The nanobody in this case covers a patch of large ribosomal subunit protein uL23, from an Anaerolineae bacterium, where three helical segments, a short strand and the C-terminal tail come together. The surface offers nonpolar side chains, accessible backbone groups and charges of both signs.

Target sequence: MNIYDVILRPITTEKVYRLRPEGKYAFEVAPKANKHEVKAAVEKAFEVNVVAVNMINIPPKRRRVGRRWIVSQPQRRKAIVKLAAGQSIRALETA

Starting nanobody: QVQLQESGGGLVQPGGSLRLSCAASGRFSSITYASWFRQAPGKEREFVAVAVRRFGRTFYADSVQGRFTVSRDDAKNTVYLQMNSLKPEDTAVYYCAIEVRDDDGEDPYYWGQGTQVTVSS

Backbone model:
Amino acid sequence: MNIYDVILRPITTEKVYRLRPEGKYAFEVAPKANKHEVKAAVEKAFEVNVVAVNMINIPPKRRRVGRRWIVSQPQRRKAIVKLAAGQSIRALETA
Amino acid sequence: QVQLQESGGGLVQPGGSLRLSCAASGRFSSITYASWFRQAPGKEREFVAVAVRRFGRTFYADSVQGRFTVSRDDAKNTVYLQMNSLKPEDTAVYYCAIEVRDDDGEDPYYWGQGTQVTVSS
């Protein structure tokens, strides 16, 4: 997969923000991205060292419309990355 | 030293648009990151958007995805935030934050003083 297409957006919810003291940042990533591609993309984009990646799959949701089912939310993939000690992504820090 | 001048805020109706500007002046070789943050009354400052020069990508918070666009004019050392389809929830003081590469190879990081955006009927 093209490294520039791996990261879709940073996740900036309150629960993700609480991970920042542990050196962890969360991203929504391409549904087919693997952890090795995520590591490479984050390191290249933000010039940091990633020491761990946890992948999280969000299964698609379906809902009923009349007598049929449709996909209301496609599969999504999230990644939580841990940076090397002392590193941060200042572009995403609020202070 | 680098100074940031933010502009473009104001009062706007729901569904309206504003364009914020953040002009960087001083001695530096390039802007490496340009980010926008916002802080609503009584809330923590939150991330809005970032433009990453080396990666050639912009990234947005979920709450503004599809409505806000970050752009850059490197000749003017200015970063813009185009805000469309504004909602009352977008009411906040907006801050730009810029990391530059200086002449000494350092990467200093600067904050603007903020500009008020108010979305109300």
């Amino acid at each position: 997969m093209n490294i520039y297409d791996v990261i879709l957006r940073p996740i900036t919810t309150e629960k993700v923000y609480r991970l920042r003291p542990e050196g962890k940042y969360a991203f929504e990533v391409a549904p087919k991205a693997n952890k090795h591609e995520v590591k490479a993309a984050v390191e290249k984009a933000f010039e940091v060292n990633v020491v761990a990646v946890n992948m999280i799959n969000i299964p698609p949701k379906r809902r009923r419309v009349g007598r049929r089912w449709i996909v209301s939310q496609p599969q999504r993939r999230k990644a939580i990355v841990k940076l090397a000690a002392g590193q941060s992504i200042r572009a995403l820090e609020t202070a | 030293q680098v100074q940031l001048q933010e502009s473009g805020g104001g009062l706007v109706q729901p569904g309206g648009s504003l364009r914020l500007s953040c002009a960087a002046s001083g001695r530096f070789s390039s802007i490496t990151y340009a980010s926008w943050f916002r802080q609503a009354p009584g809330k923590e400052r939150e991330f809005v958007a970032v433009a990453v020069r080396r990666f050639g990508r912009t990234f947005y918070a979920d709450s503004v995805q599809g409505r806000f666009t970050v752009s850059r004019d490197d000749a003017k050392n200015t970063v813009y935030l185009q805000m469309n389809s504004l909602k009352p929830e977008d009411t906040a003081v907006y801050y730009c934050a810029i990391e530059v590469r200086d002449d000494d190879g350092e990467d200093p990081y600067y904050w603007g003083q903020g500009t008020q955006v108010t979305v109300s009927s």

All structures and binding effects described here are computed predictions, not experimental observations. Numbering is sequential along each chain, without an antibody scheme, and residues belong to the nanobody unless assigned to the target.

At the start, CDR2 lies against target Y4, I7 and K44 through E47. CDR1 reaches target F46 and A91, CDR3 meets target R90, and framework residues F37, F47 and W111 cover the tail and part of the strand. Each trial is compared with the parent sequence, the best design up to that point.

The first trial, Y109F, removes the hydroxyl from a CDR3 tyrosine that rests against target R90 and hydrogen-bonds to its backbone. Predicted binding is reduced, and the complex cannot be placed with confidence. The lost hydrogen bond is a plausible cause.

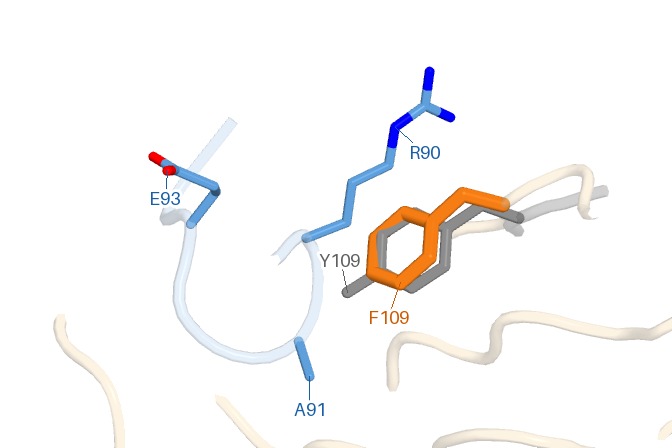
Y109F beside target R90, A91 and E93, with the old side chain gray, the new one orange and target residues blue. These views use one predicted model apiece and draw its polar contacts as dashes; the text counts only contacts that most of the models share.

S35Y/V50N changes a CDR1 serine bonded to the backbone of target A91 and a CDR2 valine that grazes target A91 and L92. The variant scores far below the parent sequence and has no reliable pose. Tyrosine may be too large for the serine's space, although the two effects cannot be separated.

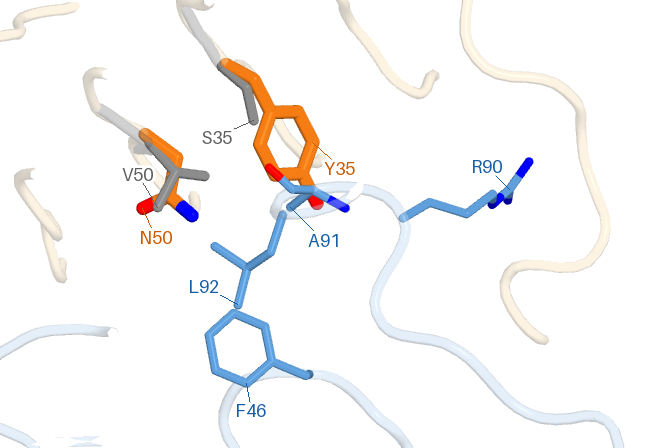
S35Y/V50N laid onto the parent pose, near target F46, R90, A91 and L92.

T32K puts a lysine at a CDR1 position with no steady target contact. Predicted binding is essentially unchanged, and the mutation is not kept. K32 and R101 gain salt bridges to target E47, but R54 loses its own, while R57 trades its bridge to target D5 for a backbone bond to target I7. Gains and losses appear to cancel.

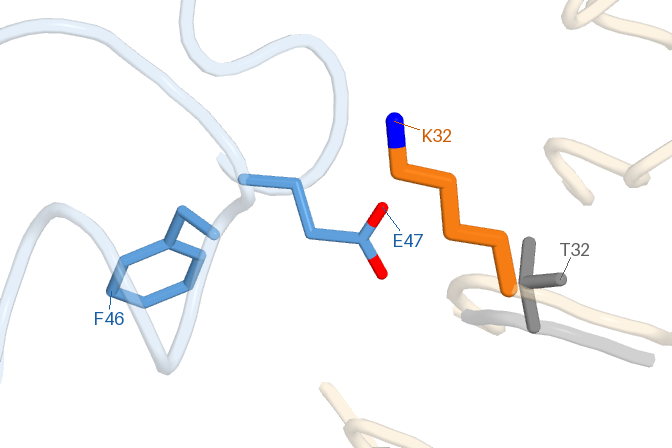
T32K beside target F46 and E47.

In Y33Q/Y109D, the tyrosine on target R90 is replaced along with Y33 of CDR1, which touches target F46 and A91 and bonds to the former's backbone. Computed binding goes down sharply, leaving no dependable pose. Removing two rings probably weakens neighboring parts of the interface at once.

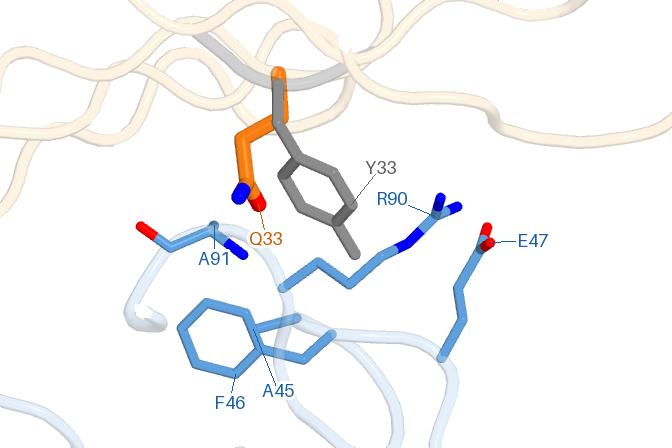
Y33Q laid onto the parent pose, near target F46, E47, R90 and A91.

Y33D alters the tyrosine on target F46 and A91 by itself. It scores about level with the parent sequence, which is retained. Aspartate only brushes target A91, so the tyrosine's contacts seem dispensable here. This casts suspicion on Y109D in the previous pair, without isolating it.

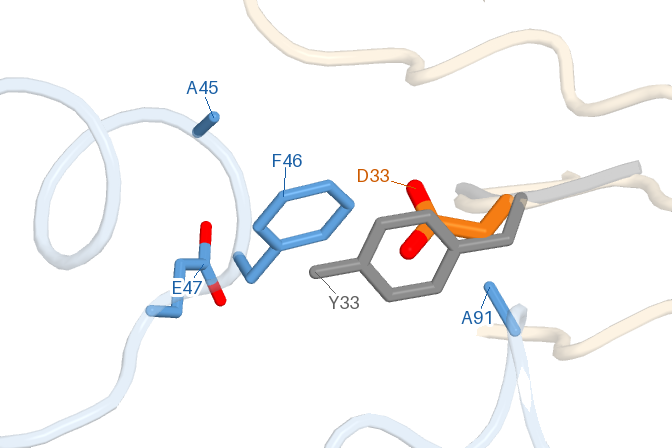
Y33D with target A45, F46, E47 and A91.

V52P replaces a CDR2 valine in light contact with target A45 and F46. The predicted effect is negative, and the binding geometry becomes uncertain. Such faint contacts explain little, but proline may distort the backbone that supports the loop.

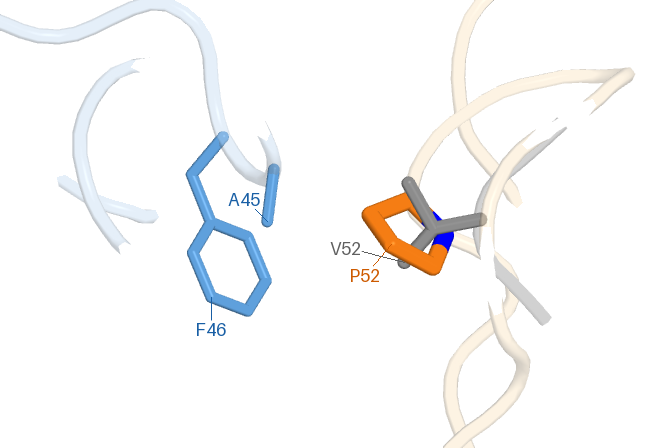
V52P next to target A45 and F46.

F55Y adds a hydroxyl to the CDR2 ring lying against target Y4, K44 and A45. Computed binding goes up, and the variant becomes the parent sequence. Y55 hydrogen-bonds to the backbone of target I3 and packs against target I3, Y4 and A45. Elsewhere, R45 gains a bond to the backbone of target T94, while F59 leaves target F46. The hydroxyl probably supplies a directional anchor while preserving aromatic packing.

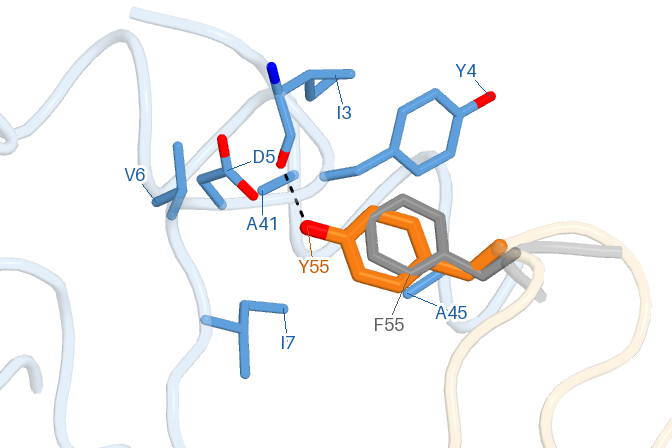
F55Y among target I3, Y4, I7, A41 and A45.

R57D/E99D alters two charged contacts. R57 in CDR2 pairs with target D5, lies on target Y4 and bonds to that residue's backbone, and E99 in CDR3 pairs with target R90. The combination is predicted to impair binding severely, and no trustworthy pose emerges. D57 may repel target D5, and the shorter D99 may fall short of its partner.

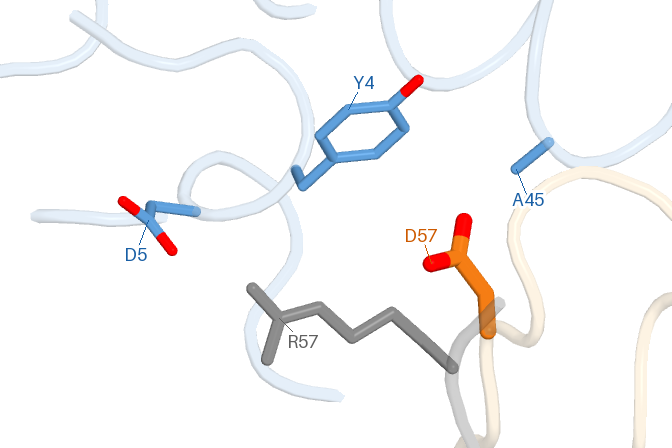
R57D near target Y4, D5 and A45.

Y33L/R57I substitutes aliphatic side chains for the tyrosine on target F46 and A91 and the arginine on target Y4 and D5. This variant scores below the parent sequence. L33 still touches target A91 and I57 touches target Y4, but both positions lose their polar bonds, and Y55 loses its bond to target I3. Nonpolar contact apparently does not compensate.

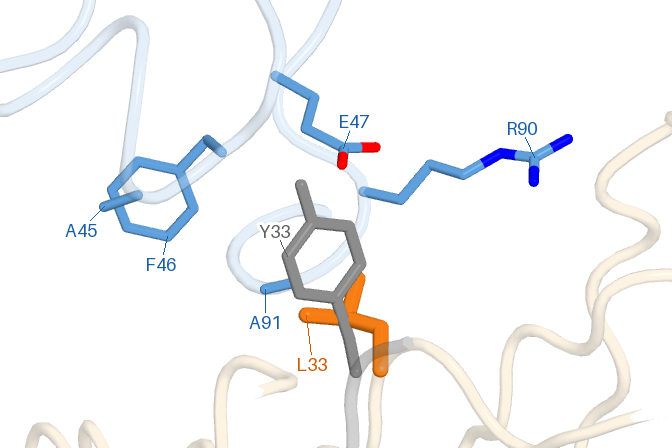
Y33L facing target F46, R90 and A91.

S35K/Y55Q replaces two residues that bond to target backbone, at A91 and I3 respectively. Predicted binding is greatly reduced, with no convincing placement of the nanobody. Lysine may crowd the serine's site, and glutamine lacks the tyrosine's flat packing surface; either could be responsible.

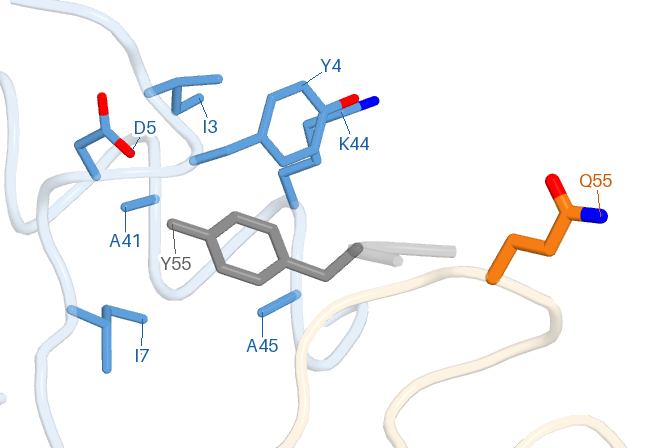
Y55Q laid onto the parent pose, among target I3, Y4, I7 and A45.

T32K/G56N changes one position in CDR1 and one in CDR2, neither in steady contact with the target. The predicted effect is positive, and both mutations are carried forward. K32 forms a salt bridge with target E47, whereas N56 makes no lasting contact. Since T32K alone is neutral in the earlier background, the bridge may not be the whole explanation; N56 could influence loop shape.

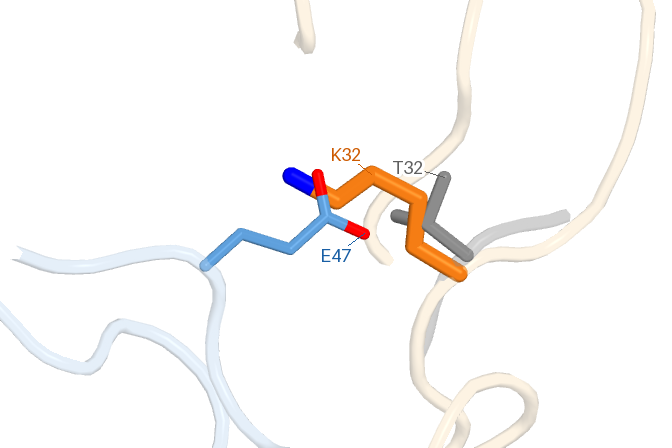
T32K and target E47.

Y33W/D103Y enlarges the ring on target F46 and A91 and replaces a CDR3 aspartate that has no steady partner. The pair scores above the parent sequence and takes its place. W33 gives up the bond to target F46 and lies against target R90 and A91, while Y103 makes no consistent contact. The broad indole may fit this helix better, though the trial does not apportion the gain.

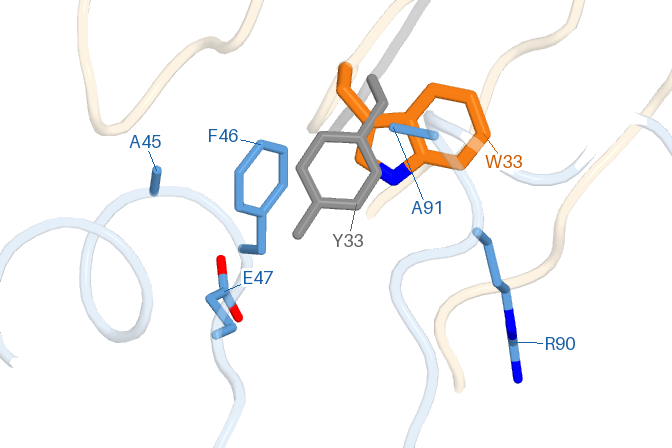
Y33W beside target F46, E47, R90 and A91.

R57V removes the arginine that engages target Y4 and D5. Computed binding goes down. Valine keeps contact with target Y4 but can form neither the backbone hydrogen bond nor the salt bridge, suggesting that arginine's polar tip matters here.

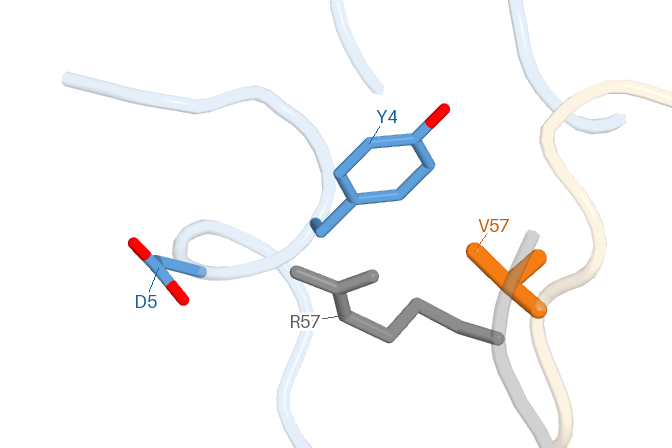
R57V with target Y4 and D5.

W33L/R54K changes the tryptophan on target R90 and A91 and a CDR2 arginine that pairs with target E47 near the like charge of target K44. Together they are predicted to impair binding. K54 keeps the salt bridge and avoids that close positive charge, but L33 touches only target A91, and Y55 loses a backbone bond to target I7. Lost packing at position 33 is one likely contributor.

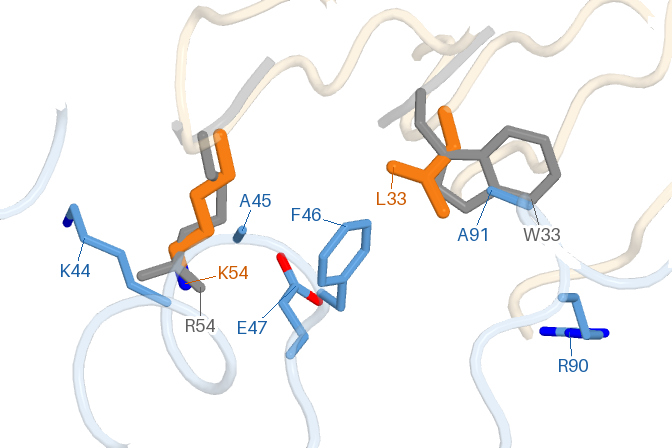
W33L/R54K near target K44, E47, R90 and A91.

W33L alone removes the indole from target R90 and A91 with R54 intact. Predicted binding is again reduced. Leucine contacts target F46 and A91 but not target R90, which supports a contribution from tryptophan's larger surface in this background.

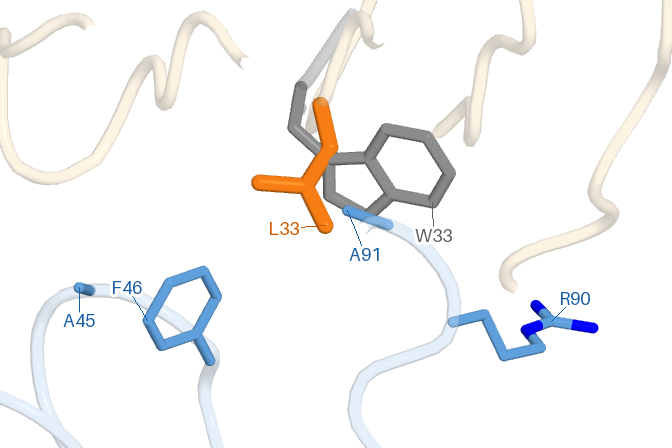
W33L with target A45, F46, R90 and A91.

V52N/Y109F alters the valine now settled against target A45 and F46 and the tyrosine on target R90. The result scores below the parent sequence. Both positions keep their packing, and N52 adds a bond to the backbone of target A45. However, K32 and R54 lose their bridges to target E47, and R45 its bond to target T94, which may outweigh the local gain.

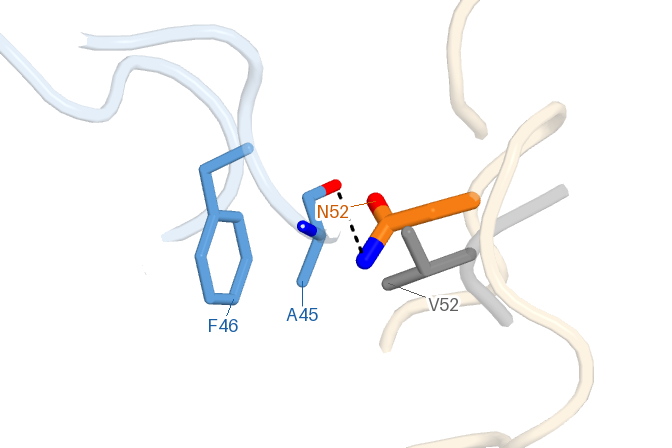
V52N beside target A45 and F46.

W33L/Y109F changes both aromatic residues that lie against target R90. The predicted effect is negative. L33 shifts to target F46 and A91, F109 touches target R90 and A91, and R45 loses its bond to target T94. Because W33L is unfavorable alone, the part played by Y109F remains unclear.

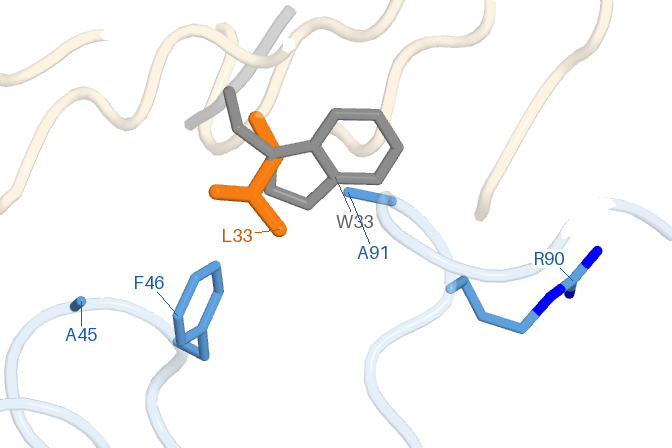
W33L near target A45, F46, R90 and A91.

E99Y/Y109E exchanges the acid that pairs with target R90 and the ring that rests on it. Computed binding goes down steeply. The roles do transfer: E109 forms the salt bridge, and Y99 packs against target R90 and bonds to its backbone. Yet D107 loses its backbone bond to that residue, R45 its bond to target T94, and R54 its bridge to target E47. The placement of these groups seems to matter as well as their chemistry.

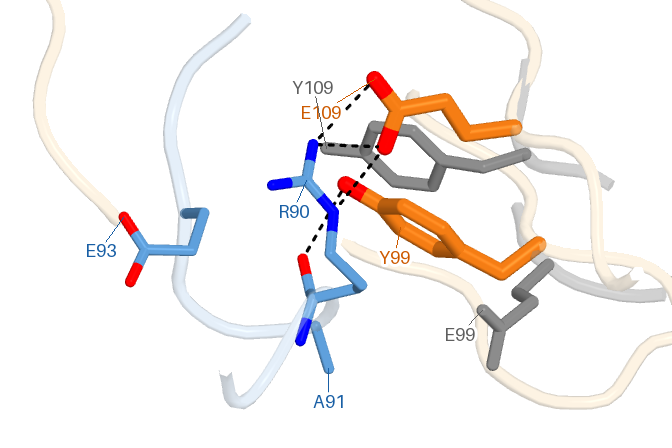
E99Y/Y109E around target R90, A91 and E93.

The best design carries T32K/Y33W/F55Y/G56N/D103Y. It scores far above the starting nanobody, and its interface is predicted with moderate confidence.

Final sequence: QVQLQESGGGLVQPGGSLRLSCAASGRFSSIKWASWFRQAPGKEREFVAVAVRRYNRTFYADSVQGRFTVSRDDAKNTVYLQMNSLKPEDTAVYYCAIEVRDYDGEDPYYWGQGTQVTVSS

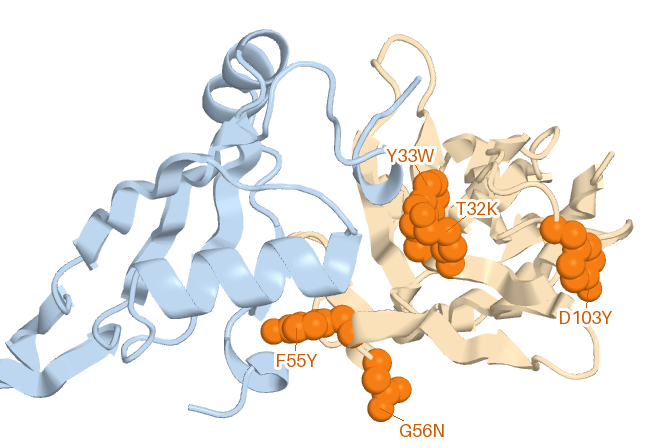
The final complex, with the target pale blue, the nanobody pale orange and side chains that differ from the start as orange spheres.

On this target, the predictions favor aromatic packing combined with hydrogen bonds to backbone. Position 55 suits a tyrosine that reaches the backbone of target I3 and I7, and position 57 an arginine that engages target Y4 and D5. Around target R90, the preferred arrangement is tryptophan at 33, glutamate at 99 and tyrosine at 109. Positive side chains at 32, 54 and 101 complement target E47, while framework aromatics, untested here, cover the tail. N56 and Y103 accompany predicted gains but have no demonstrated contact role.

The predictions argue against proline at 52, leucine in place of W33, aliphatic or acidic residues at 57, and exchanging the side chains at 99 and 109. Bulky replacements for S35 also look unfavorable, though only paired mutations test them. A new contact appears most useful when the surrounding polar network survives it.